# Antibody variants against a Cytophagia viral A-type inclusion protein

Target, the viral A-type inclusion protein from Cytophagia: MIMKSNPFFHILLLLGLLASCKQSEETAVKELNDSVMTLHDELMPKTEQIIQLKGSLDSLSNGPDSVHVKKLIQSLDKADNEMMNWMHQFSIDSLSSMDFKAKISYLHEQLNKLKSVETFTDSTLNAANQYKK

Starting antibody Fv, numbered sequentially along each chain: VH: EVQLVQSGAEVKKPGASVKVSCKASGYRFANWAIHWVRQAPGQGLEWIGGIWPFFNLTKYRRKFQGRVTMTADTSTSTVYMELSSLRSEDTAVYYCTRRLMPDSASTLAYWGQGTLVTVSS VL: DVQVTQSPSSLSASVGDRVTITCRSSQSLVFTKGRNLLSWYLHKPGKAPQLLIYGASNRASGVPDRFSGSGSGTDFTLTISSLQPEDFATYYCLQILNRNLTFGQGTKVEIK

The predicted pose of the binder on its target:
Amino acid sequence: MIMKSNPFFHILLLLGLLASCKQSEETAVKELNDSVMTLHDELMPKTEQIIQLKGSLDSLSNGPDSVHVKKLIQSLDKADNEMMNWMHQFSIDSLSSMDFKAKISYLHEQLNKLKSVETFTDSTLNAANQYKK
Amino acid sequence: EVQLVQSGAEVKKPGASVKVSCKASGYRFANWAIHWVRQAPGQGLEWIGGIWPFFNLTKYRRKFQGRVTMTADTSTSTVYMELSSLRSEDTAVYYCTRRLMPDSASTLAYWGQGTLVTVSS
Amino acid sequence: DVQVTQSPSSLSASVGDRVTITCRSSQSLVFTKGRNLLSWYLHKPGKAPQLLIYGASNRASGVPDRFSGSGSGTDFTLTISSLQPEDFATYYCLQILNRNLTFGQGTKVEIK
């Protein structure tokens, strides 16, 4: 027993599917934005560690291991600069002009950039901390 | 050194609004979120929300959505929390706080000294 | 919203006792690199909260080694191996996933 299709029924089903897709994309944007900002907030304490380590190492920069110490300080500077550069180029205002697909793509890109900042920062902090031990 | 200094105690009537300030010093103010936390008498700590000045972003606990507004003035390194439509259950000590630097020997949490807000008829 | 629940709400113990406090999250707190975004705080009346444990298991600088944290995902434990008179306080777990500060309801530790 096959019932005759009603064109309004198909339109209502399509509108329901479209609404569900928009809600799913909206949720993905929120989750990605939360991940980006959570990682930002986890990295900010490390920028204060960079400042403290640079200060400690600066007193050693004219000593017998000056080449290695200056290289550590240079890497710490680079790590801080990478974090600040990421912050300056991350644009919340630009998100408002994007459709959901563009927002998702942008936030994935930004999360990946910030993960690269995390990796370099952690490596640099580890090297500087091991030196001071 | 990081310091958070809050405005003084307030006494308000139900239905009024209160605006508490938190002046920050000793760090790159715009780069860090400031959170607001309160403790009502006999209750635990309750997060109200946070503000990210560099990004001009706020996020509020759902319970406070529509009643709370947080703003920042980067020129004075000051954050404000305004709570409207006050009720007697909003009587609490309100704290501003910045997230911790876990590896600092001198640092626990960076908290303001607290602002007592009393709502009484 | 992520919810966290502490147990017990209060306890009484003697100096030297081993104390355990648990925290359960409604969602996994695992973040990048397998980090658990959970912290433990000590709070005494009239003072700001003091960080004890971050990342579920890392002791903050200056915190005595009698304090330890363990757990992963949704279930976490704070342990005080030998309770001291200065450990009388209320203890809170805190999760920070998704830019929220979600406190547990607190555990009051009373020393007899």
């Amino acid at each position: 027993m096959i019932m005759k299709s009603n064109p309004f029924f198909h339109i209502l089903l399509l509108l329901g599917l479209l609404a569900s897709c928009k809600q799913s994309e909206e949720t993905a944007v929120k989750e990605l934005n939360d991940s980006v900002m959570t990682l930002h907030d986890e990295l900010m304490p490390k920028t204060e560690q960079i400042i403290q380590l640079k200060g400690s190492l600066d007193s050693l920069s004219n000593g017998p291991d000056s080449v290695h110490v200056k290289k550590l300080i240079q890497s710490l500077d680079k790590a801080d600069n990478e974090m600040m550069n990421w912050m300056h180029q991350f644009s919340i205002d630009s998100l408002s002009s994007m459709d959901f697909k563009a927002k998702i793509s942008y936030l994935h890109e930004q999360l990946n950039k910030l993960k690269s900042v995390e990796t370099f920062t952690d490596s640099t902090l580890n090297a500087a901390n091991q030196y001071k031990k | 050194e990081v310091q958070l200094v809050q405005s003084g105690a307030e006494v308000k009537k139900p239905g009024a609004s209160v605006k508490v300030s938190c002046k920050a010093s000793g760090y790159r103010f715009a780069n860090w979120a400031i959170h607001w936390v309160r403790q009502a008498p006999g209750q635990g700590l309750e997060w109200i929300g946070g503000i990210w000045p560099f990004f001009n972003l706020t996020k509020y606990r759902r319970k406070f959505q529509g009643r709370v507004t947080m703003t920042a003035d980067t020129s004075t390194s000051t954050v404000y929390m305004e709570l409207s439509s006050l009720r007697s259950e909003d009587t609490a000590v309100y704290y501003c706080t910045r997230r911790l630097m876990p590896d600092s020997a001198s640092t626990l949490a960076y908290w303001g000294q607290g602002t007592l807000v009393t709502v009484s008829s | 919203d992520v919810q966290v629940t502490q147990s017990p709400s209060s306890l009484s113990a003697s100096v030297g006792d081993r104390v355990t406090i648990t925290c359960r999250s409604s969602q996994s707190l695992v973040f990048t690199k397998g980090r658990n975004l959970l912290s433990w705080y000590l709070h005494k009346p009239g003072k700001a909260p003091q960080l004890l444990i971050y990342g579920a298991s890392n002791r903050a600088s200056g915190v005595p080694d009698r304090f330890s944290g363990s757990g992963s995902g949704t279930d976490f434990t704070l342990t005080i191996s030998s309770l001291q008179p200065e450990d009388f306080a209320t203890y809170y777990c805190l999760q920070i996933l998704n830019r929220n500060l979600t406190f547990g309801q607190g555990t009051k530790v009373e020393i007899k």

All structures and outcomes here are computed predictions, with no experimental confirmation.

## Heavy-chain and light-chain loops together

Q: Heavy-chain F54 rests against target M87 and H88, while heavy-chain A105 has no stable contact. Light-chain R99 salt-bridges target D34 and touches M37. Does heavy-chain F54→R + heavy-chain A105→P + light-chain R99→T raise predicted binding?

A: It does, and this candidate replaces the start as the reference. Heavy-chain P105 meets target P45, heavy-chain R54 keeps only M87, and light-chain T99 keeps only M37. The proline may add packing and stiffen its loop, but no mutation can be credited alone.

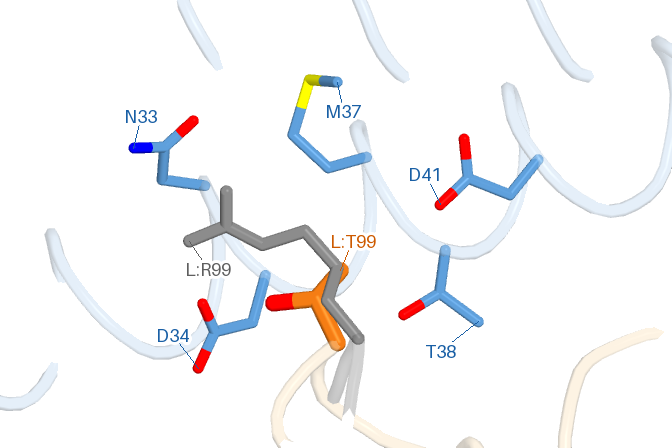
Light-chain R99→T, old side chain gray and new orange, with target N33, D34, M37, T38 and D41 in blue. Dashes in these pictures mark polar contacts in a single prediction; the text counts only contacts that most of the models share.

Q: Heavy-chain R28 pairs with target D80, heavy-chain R99 with target D41 and E42, and light-chain R35 with target E42 and E118. Does heavy-chain R28→K + heavy-chain R99→H + light-chain R35→N undermine the reference's predicted binding?

A: Yes, severely. The candidate cannot be placed reliably on the target. Removing arginines from around the acidic target E42 is a plausible cause.

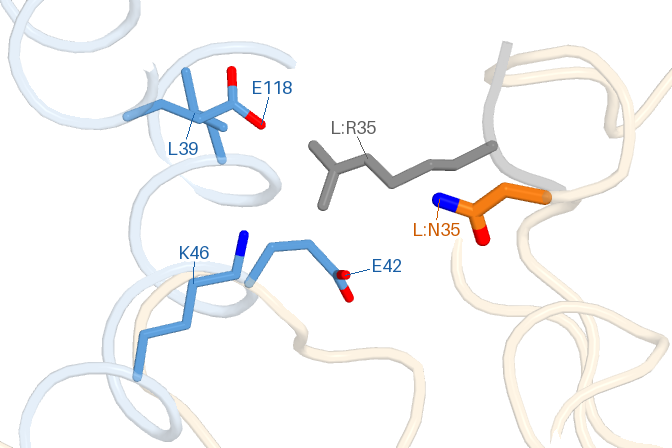
Light-chain R35→N, overlaid on the reference pose, with target L39, E42, K46 and E118.

Q: Heavy-chain R54 and P105 touch target M87 and P45, respectively. Light-chain N98 lies against target D34, its backbone hydrogen-bonding to T38. What does heavy-chain R54→L + heavy-chain P105→N + light-chain N98→P do to binding?

A: It greatly weakens predicted binding. Without a dependable structure, contacts cannot explain why, though removing one proline and adding another could reshape both CDR3 loops.

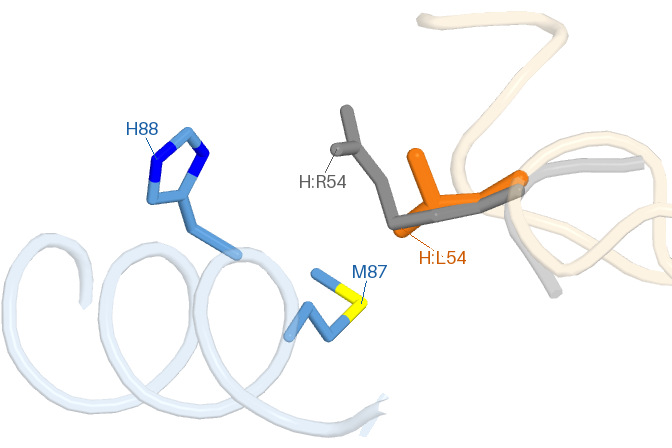
Heavy-chain R54→L, overlaid on the reference pose, with target M87 and H88.

## The light-chain loops around target T38 and E118

Q: Light-chain F31 covers target T38 and L39. Is light-chain F31→A a help, a hindrance or neither?

A: A hindrance to predicted binding. Alanine makes no lasting contact. Heavy-chain R99 also loses its salt bridge to target E42, and light-chain N98 its backbone bond to target T38. The ring probably both supplies packing and steadies its neighbors.

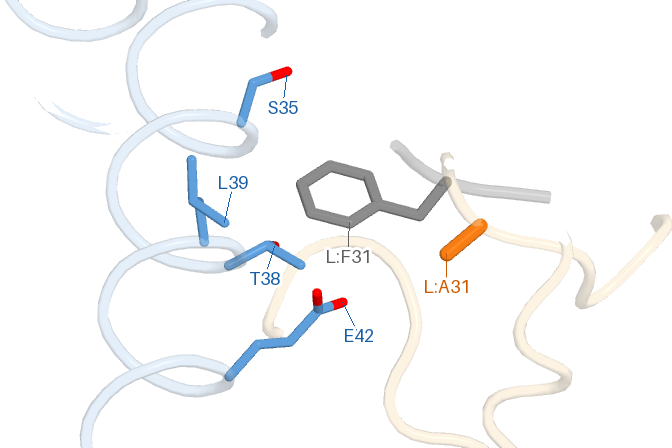
Light-chain F31→A with target S35, T38, L39 and E42.

Q: Light-chain F31 and N98 both contact target T38, while light-chain I96 only grazes T38 and E42. Does light-chain F31→Y + I96→L + N98→Y strengthen the binder's hold?

A: No, modelled binding gets weaker. Light-chain Y31 trades target L39 for E42, light-chain L96 makes no steady contact, and light-chain Y98 merely brushes target D34. New hydrogen bonds form to target D34 and T38, but light-chain K33 and R35 lose their contacts with target E118. Those losses may outweigh the gains.

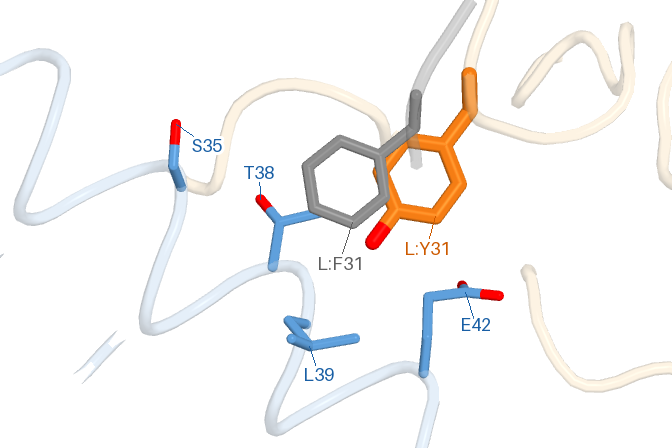
Light-chain F31→Y with target S35, T38, L39 and E42.

Q: Light-chain K33 leans on target E118 and salt-bridges D122, while light-chain F31 covers target T38 and L39 and light-chain I96 is peripheral. Would skipping light-chain F31→L + K33→N + I96→L mean missing a better binder?

A: No, predicted binding declines sharply, and no trustworthy complex emerges. Losing both the aromatic ring and a positive charge may leave CDR-L1 poorly anchored.

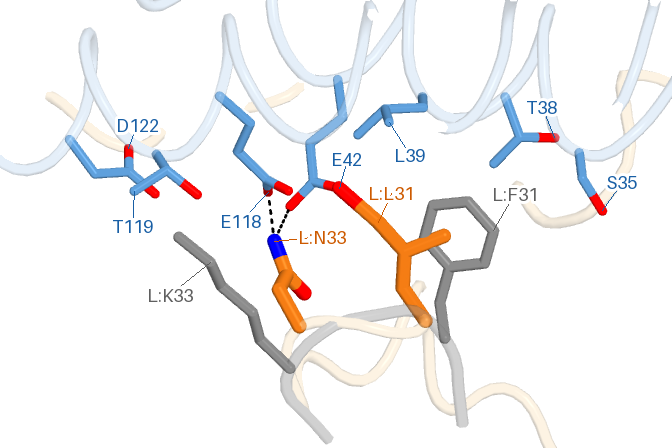
Light-chain F31→L + K33→N with target S35, T38, L39, E42, E118, T119 and D122.

Q: Light-chain K33 and R35 engage target E42, E118 and D122 between them, and light-chain T99 touches target M37. Does light-chain K33→H + R35→N + T99→W raise binding?

A: It doesn't; predicted binding falls steeply. Light-chain H33 hydrogen-bonds to target E118, which light-chain N35 hardly reaches. Light-chain W99 engages target M37, T38 and D41, while heavy-chain W52 loses its bond to D41 and heavy-chain F55 leaves target M37 and H40. Lost salt bridges and crowding are both plausible causes.

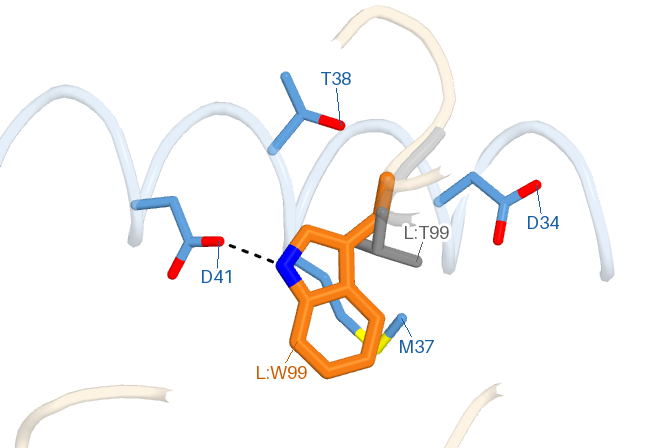
Light-chain T99→W with target D34, M37, T38 and D41.

## The heavy-chain loops and the target's methionines

Q: Heavy-chain R54 rests on target M87, heavy-chain M101 rests on target E48, and light-chain N100 skims target K30. Does heavy-chain R54→F + heavy-chain M101→G + light-chain N100→P undermine what the reference does well?

A: No, predicted binding improves, and this candidate becomes the reference. Heavy-chain F54 again covers target M87 and H88, while heavy-chain G101 and light-chain P100 only graze target P45 and K30, respectively. Elsewhere, hydrogen bonds form to target N33 and E118, though some packing is lost. Restored aromatic contact and altered loop shapes may both contribute.

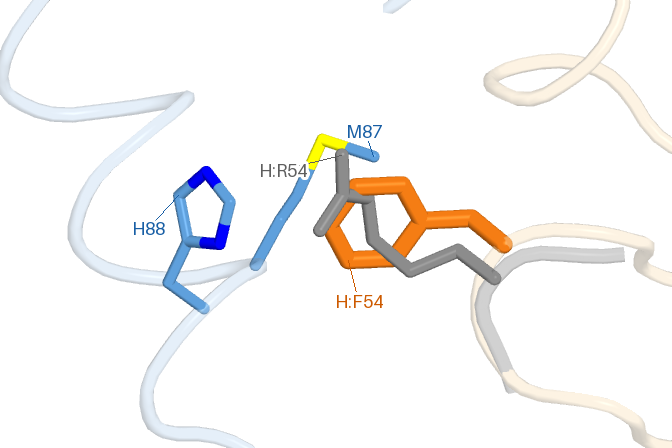
Heavy-chain R54→F with target M87 and H88.

Q: With that ring back against target M87 and H88, what does heavy-chain F54→Q alone do?

A: It weakens predicted binding. Glutamine hydrogen-bonds to target H40 but gives up both packing contacts, whereas even arginine retains M87. Packing here seems worth more than the polar bond.

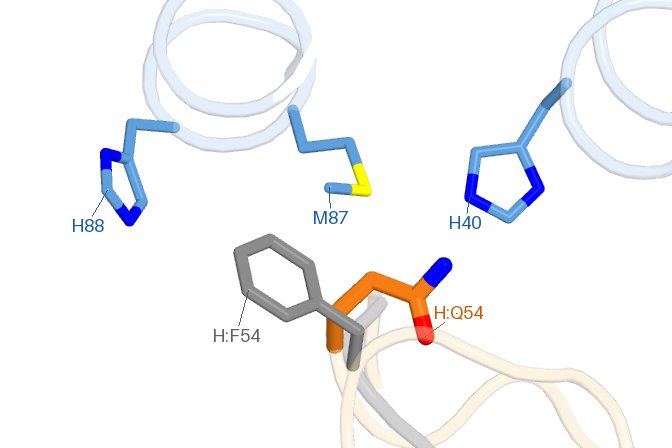
Heavy-chain F54→Q with target H40, M87 and H88.

Q: Heavy-chain W52 sits against target M37 and D41, hydrogen-bonding to the latter. Heavy-chain F54 covers target M87 and H88, and heavy-chain D103 has no stable partner. Is heavy-chain W52→K + F54→W + D103→T a help, a hindrance or neither?

A: A major hindrance in the prediction. Heavy-chain K52 keeps target M37 and salt-bridges D41, heavy-chain W54 adds target M84, and heavy-chain T103 stays unengaged. Contacts with target N33 and D34 are lost elsewhere. These shifts hardly explain so large a drop, though lysine may fill the tryptophan's space poorly.

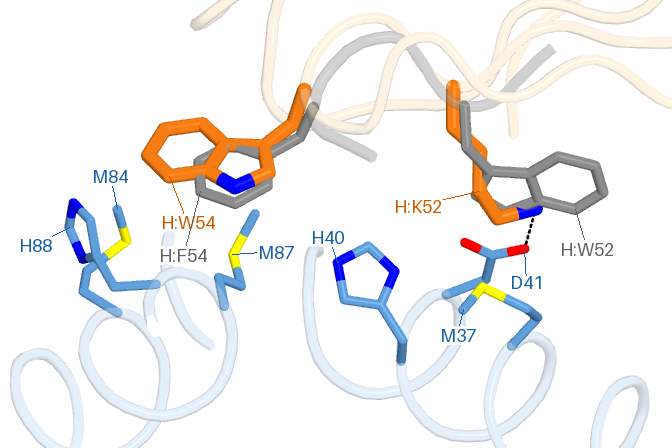
Heavy-chain W52→K + F54→W with target M37, H40, D41, M84, M87 and H88.

## The CDR3 loops and their neighbors

Q: Light-chain T99 now bonds through its backbone to target K30 and D34, and its side chain touches and hydrogen-bonds to D34. Does light-chain T99→S strengthen the hold?

A: No, predicted binding stays about level, and the reference keeps threonine. Serine preserves these hydrogen bonds, although the packing goes, as does a bond from light-chain N98 to target D34. A small hydroxyl side chain appears sufficient.

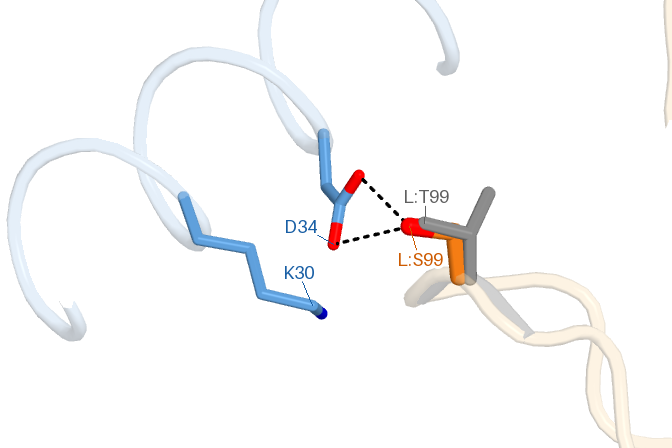
Light-chain T99→S with target K30 and D34.

Q: Heavy-chain Y27 skims target E48, light-chain T32 contacts target L39, K115 and E118, and light-chain T99 holds target K30 and D34. Would dropping heavy-chain Y27→H + light-chain T32→K + light-chain T99→R mean missing a better binder?

A: No, expected binding is far poorer. Heavy-chain H27 still skims E48, and light-chain K32 salt-bridges E118 but leaves L39 and K115. Light-chain R99 exchanges target D34 for T38 and D41, while heavy-chain K59 loses target N33 and D34. The new salt bridges apparently cannot offset these losses.

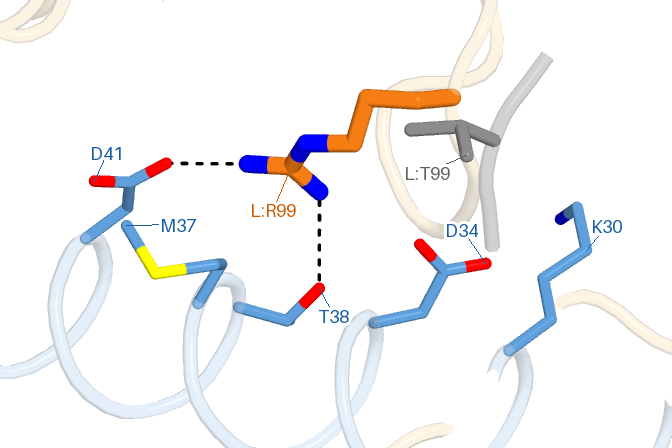
Light-chain T99→R with target K30, D34, M37, T38 and D41.

Q: Light-chain F31 spans target S35, T38 and L39, the light-chain L97 backbone bonds to T38, and light-chain T99 holds target K30 and D34. Does light-chain F31→T + L97→N + T99→K raise binding?

A: It doesn't; computed binding is much lower. Light-chain N97 keeps the backbone bond, but light-chain T31 loses contact and light-chain K99 swaps target D34 for D41. Heavy-chain contacts with target N33, E48 and M87 also suffer. Losing the ring and the hold on D34 probably both matter.

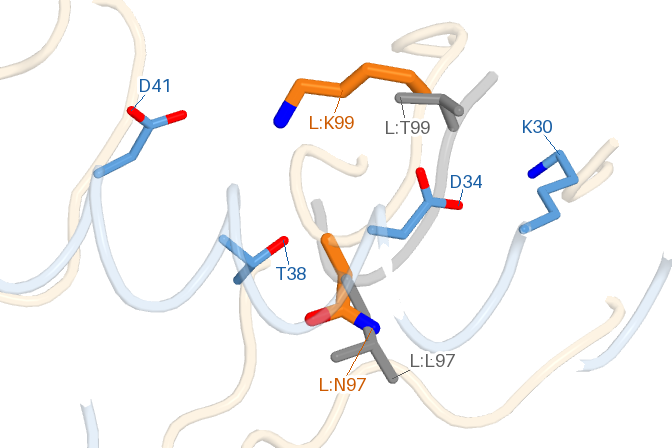
Light-chain L97→N + T99→K with target K30, D34, T38 and D41.

Q: Heavy-chain L100 makes only glancing contact with target P45. Does heavy-chain L100→G undermine the reference?

A: No, it improves predicted binding and is carried forward. Glycine also just grazes P45, but heavy-chain P102 now settles against that residue and light-chain L37 against target E42, while some light-chain contacts with target D34 lapse. Glycine may let CDR-H3 adopt a better-fitting shape.

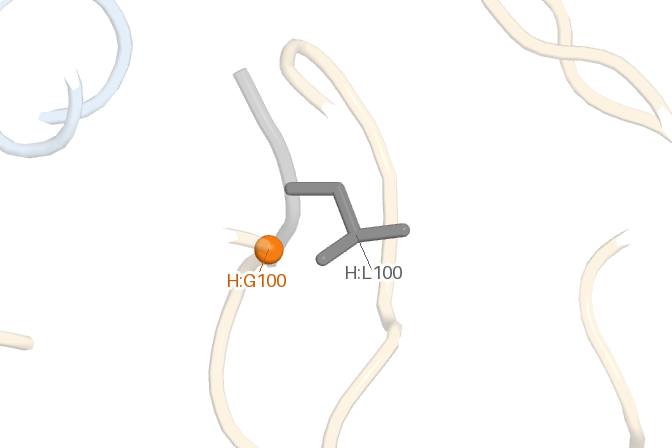
Heavy-chain L100→G, with no target residue near enough to be drawn.

## The whole interface

The best design overall carries heavy-chain L100→G + M101→G + A105→P and light-chain R99→T + N100→P, and is predicted to bind far better than the start.

Its sequence: VH: EVQLVQSGAEVKKPGASVKVSCKASGYRFANWAIHWVRQAPGQGLEWIGGIWPFFNLTKYRRKFQGRVTMTADTSTSTVYMELSSLRSEDTAVYYCTRRGGPDSPSTLAYWGQGTLVTVSS VL: DVQVTQSPSSLSASVGDRVTITCRSSQSLVFTKGRNLLSWYLHKPGKAPQLLIYGASNRASGVPDRFSGSGSGTDFTLTISSLQPEDFATYYCLQILNTPLTFGQGTKVEIK

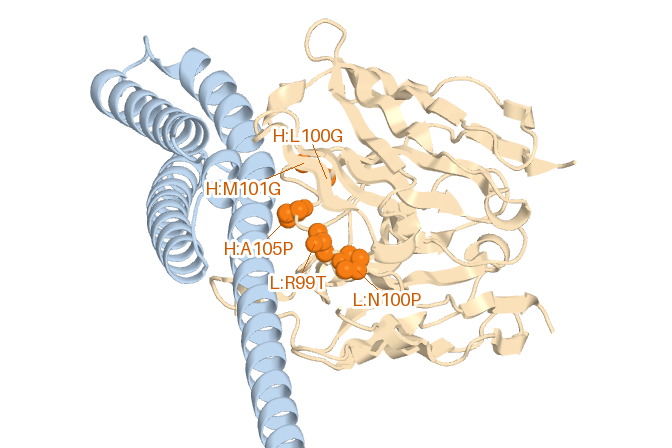
The final complex, with the target pale blue, the binder pale orange and side chains that differ from the start as orange spheres.

The predictions favor phenylalanine at light-chain 31, over target T38 and L39, and at heavy-chain 54, over target M87 and H88. Heavy-chain W32, W52 and F55 also cover the target's methionines, while heavy-chain R28, K59, R98 and R99 and light-chain R35 pair with its acidic residues, though none of these is tested alone. Light-chain 99 suits threonine or serine beside target D34. CDR-H3 does better with glycine at heavy-chain 100, in a loop already carrying G101 and P105.

The predictions disfavor replacing light-chain F31, even with tyrosine as part of a combination, or putting glutamine at heavy-chain 54. They also disfavor combinations that strip positive charge from around target E42 and E118, or that swap light-chain T99 for a long or bulky residue.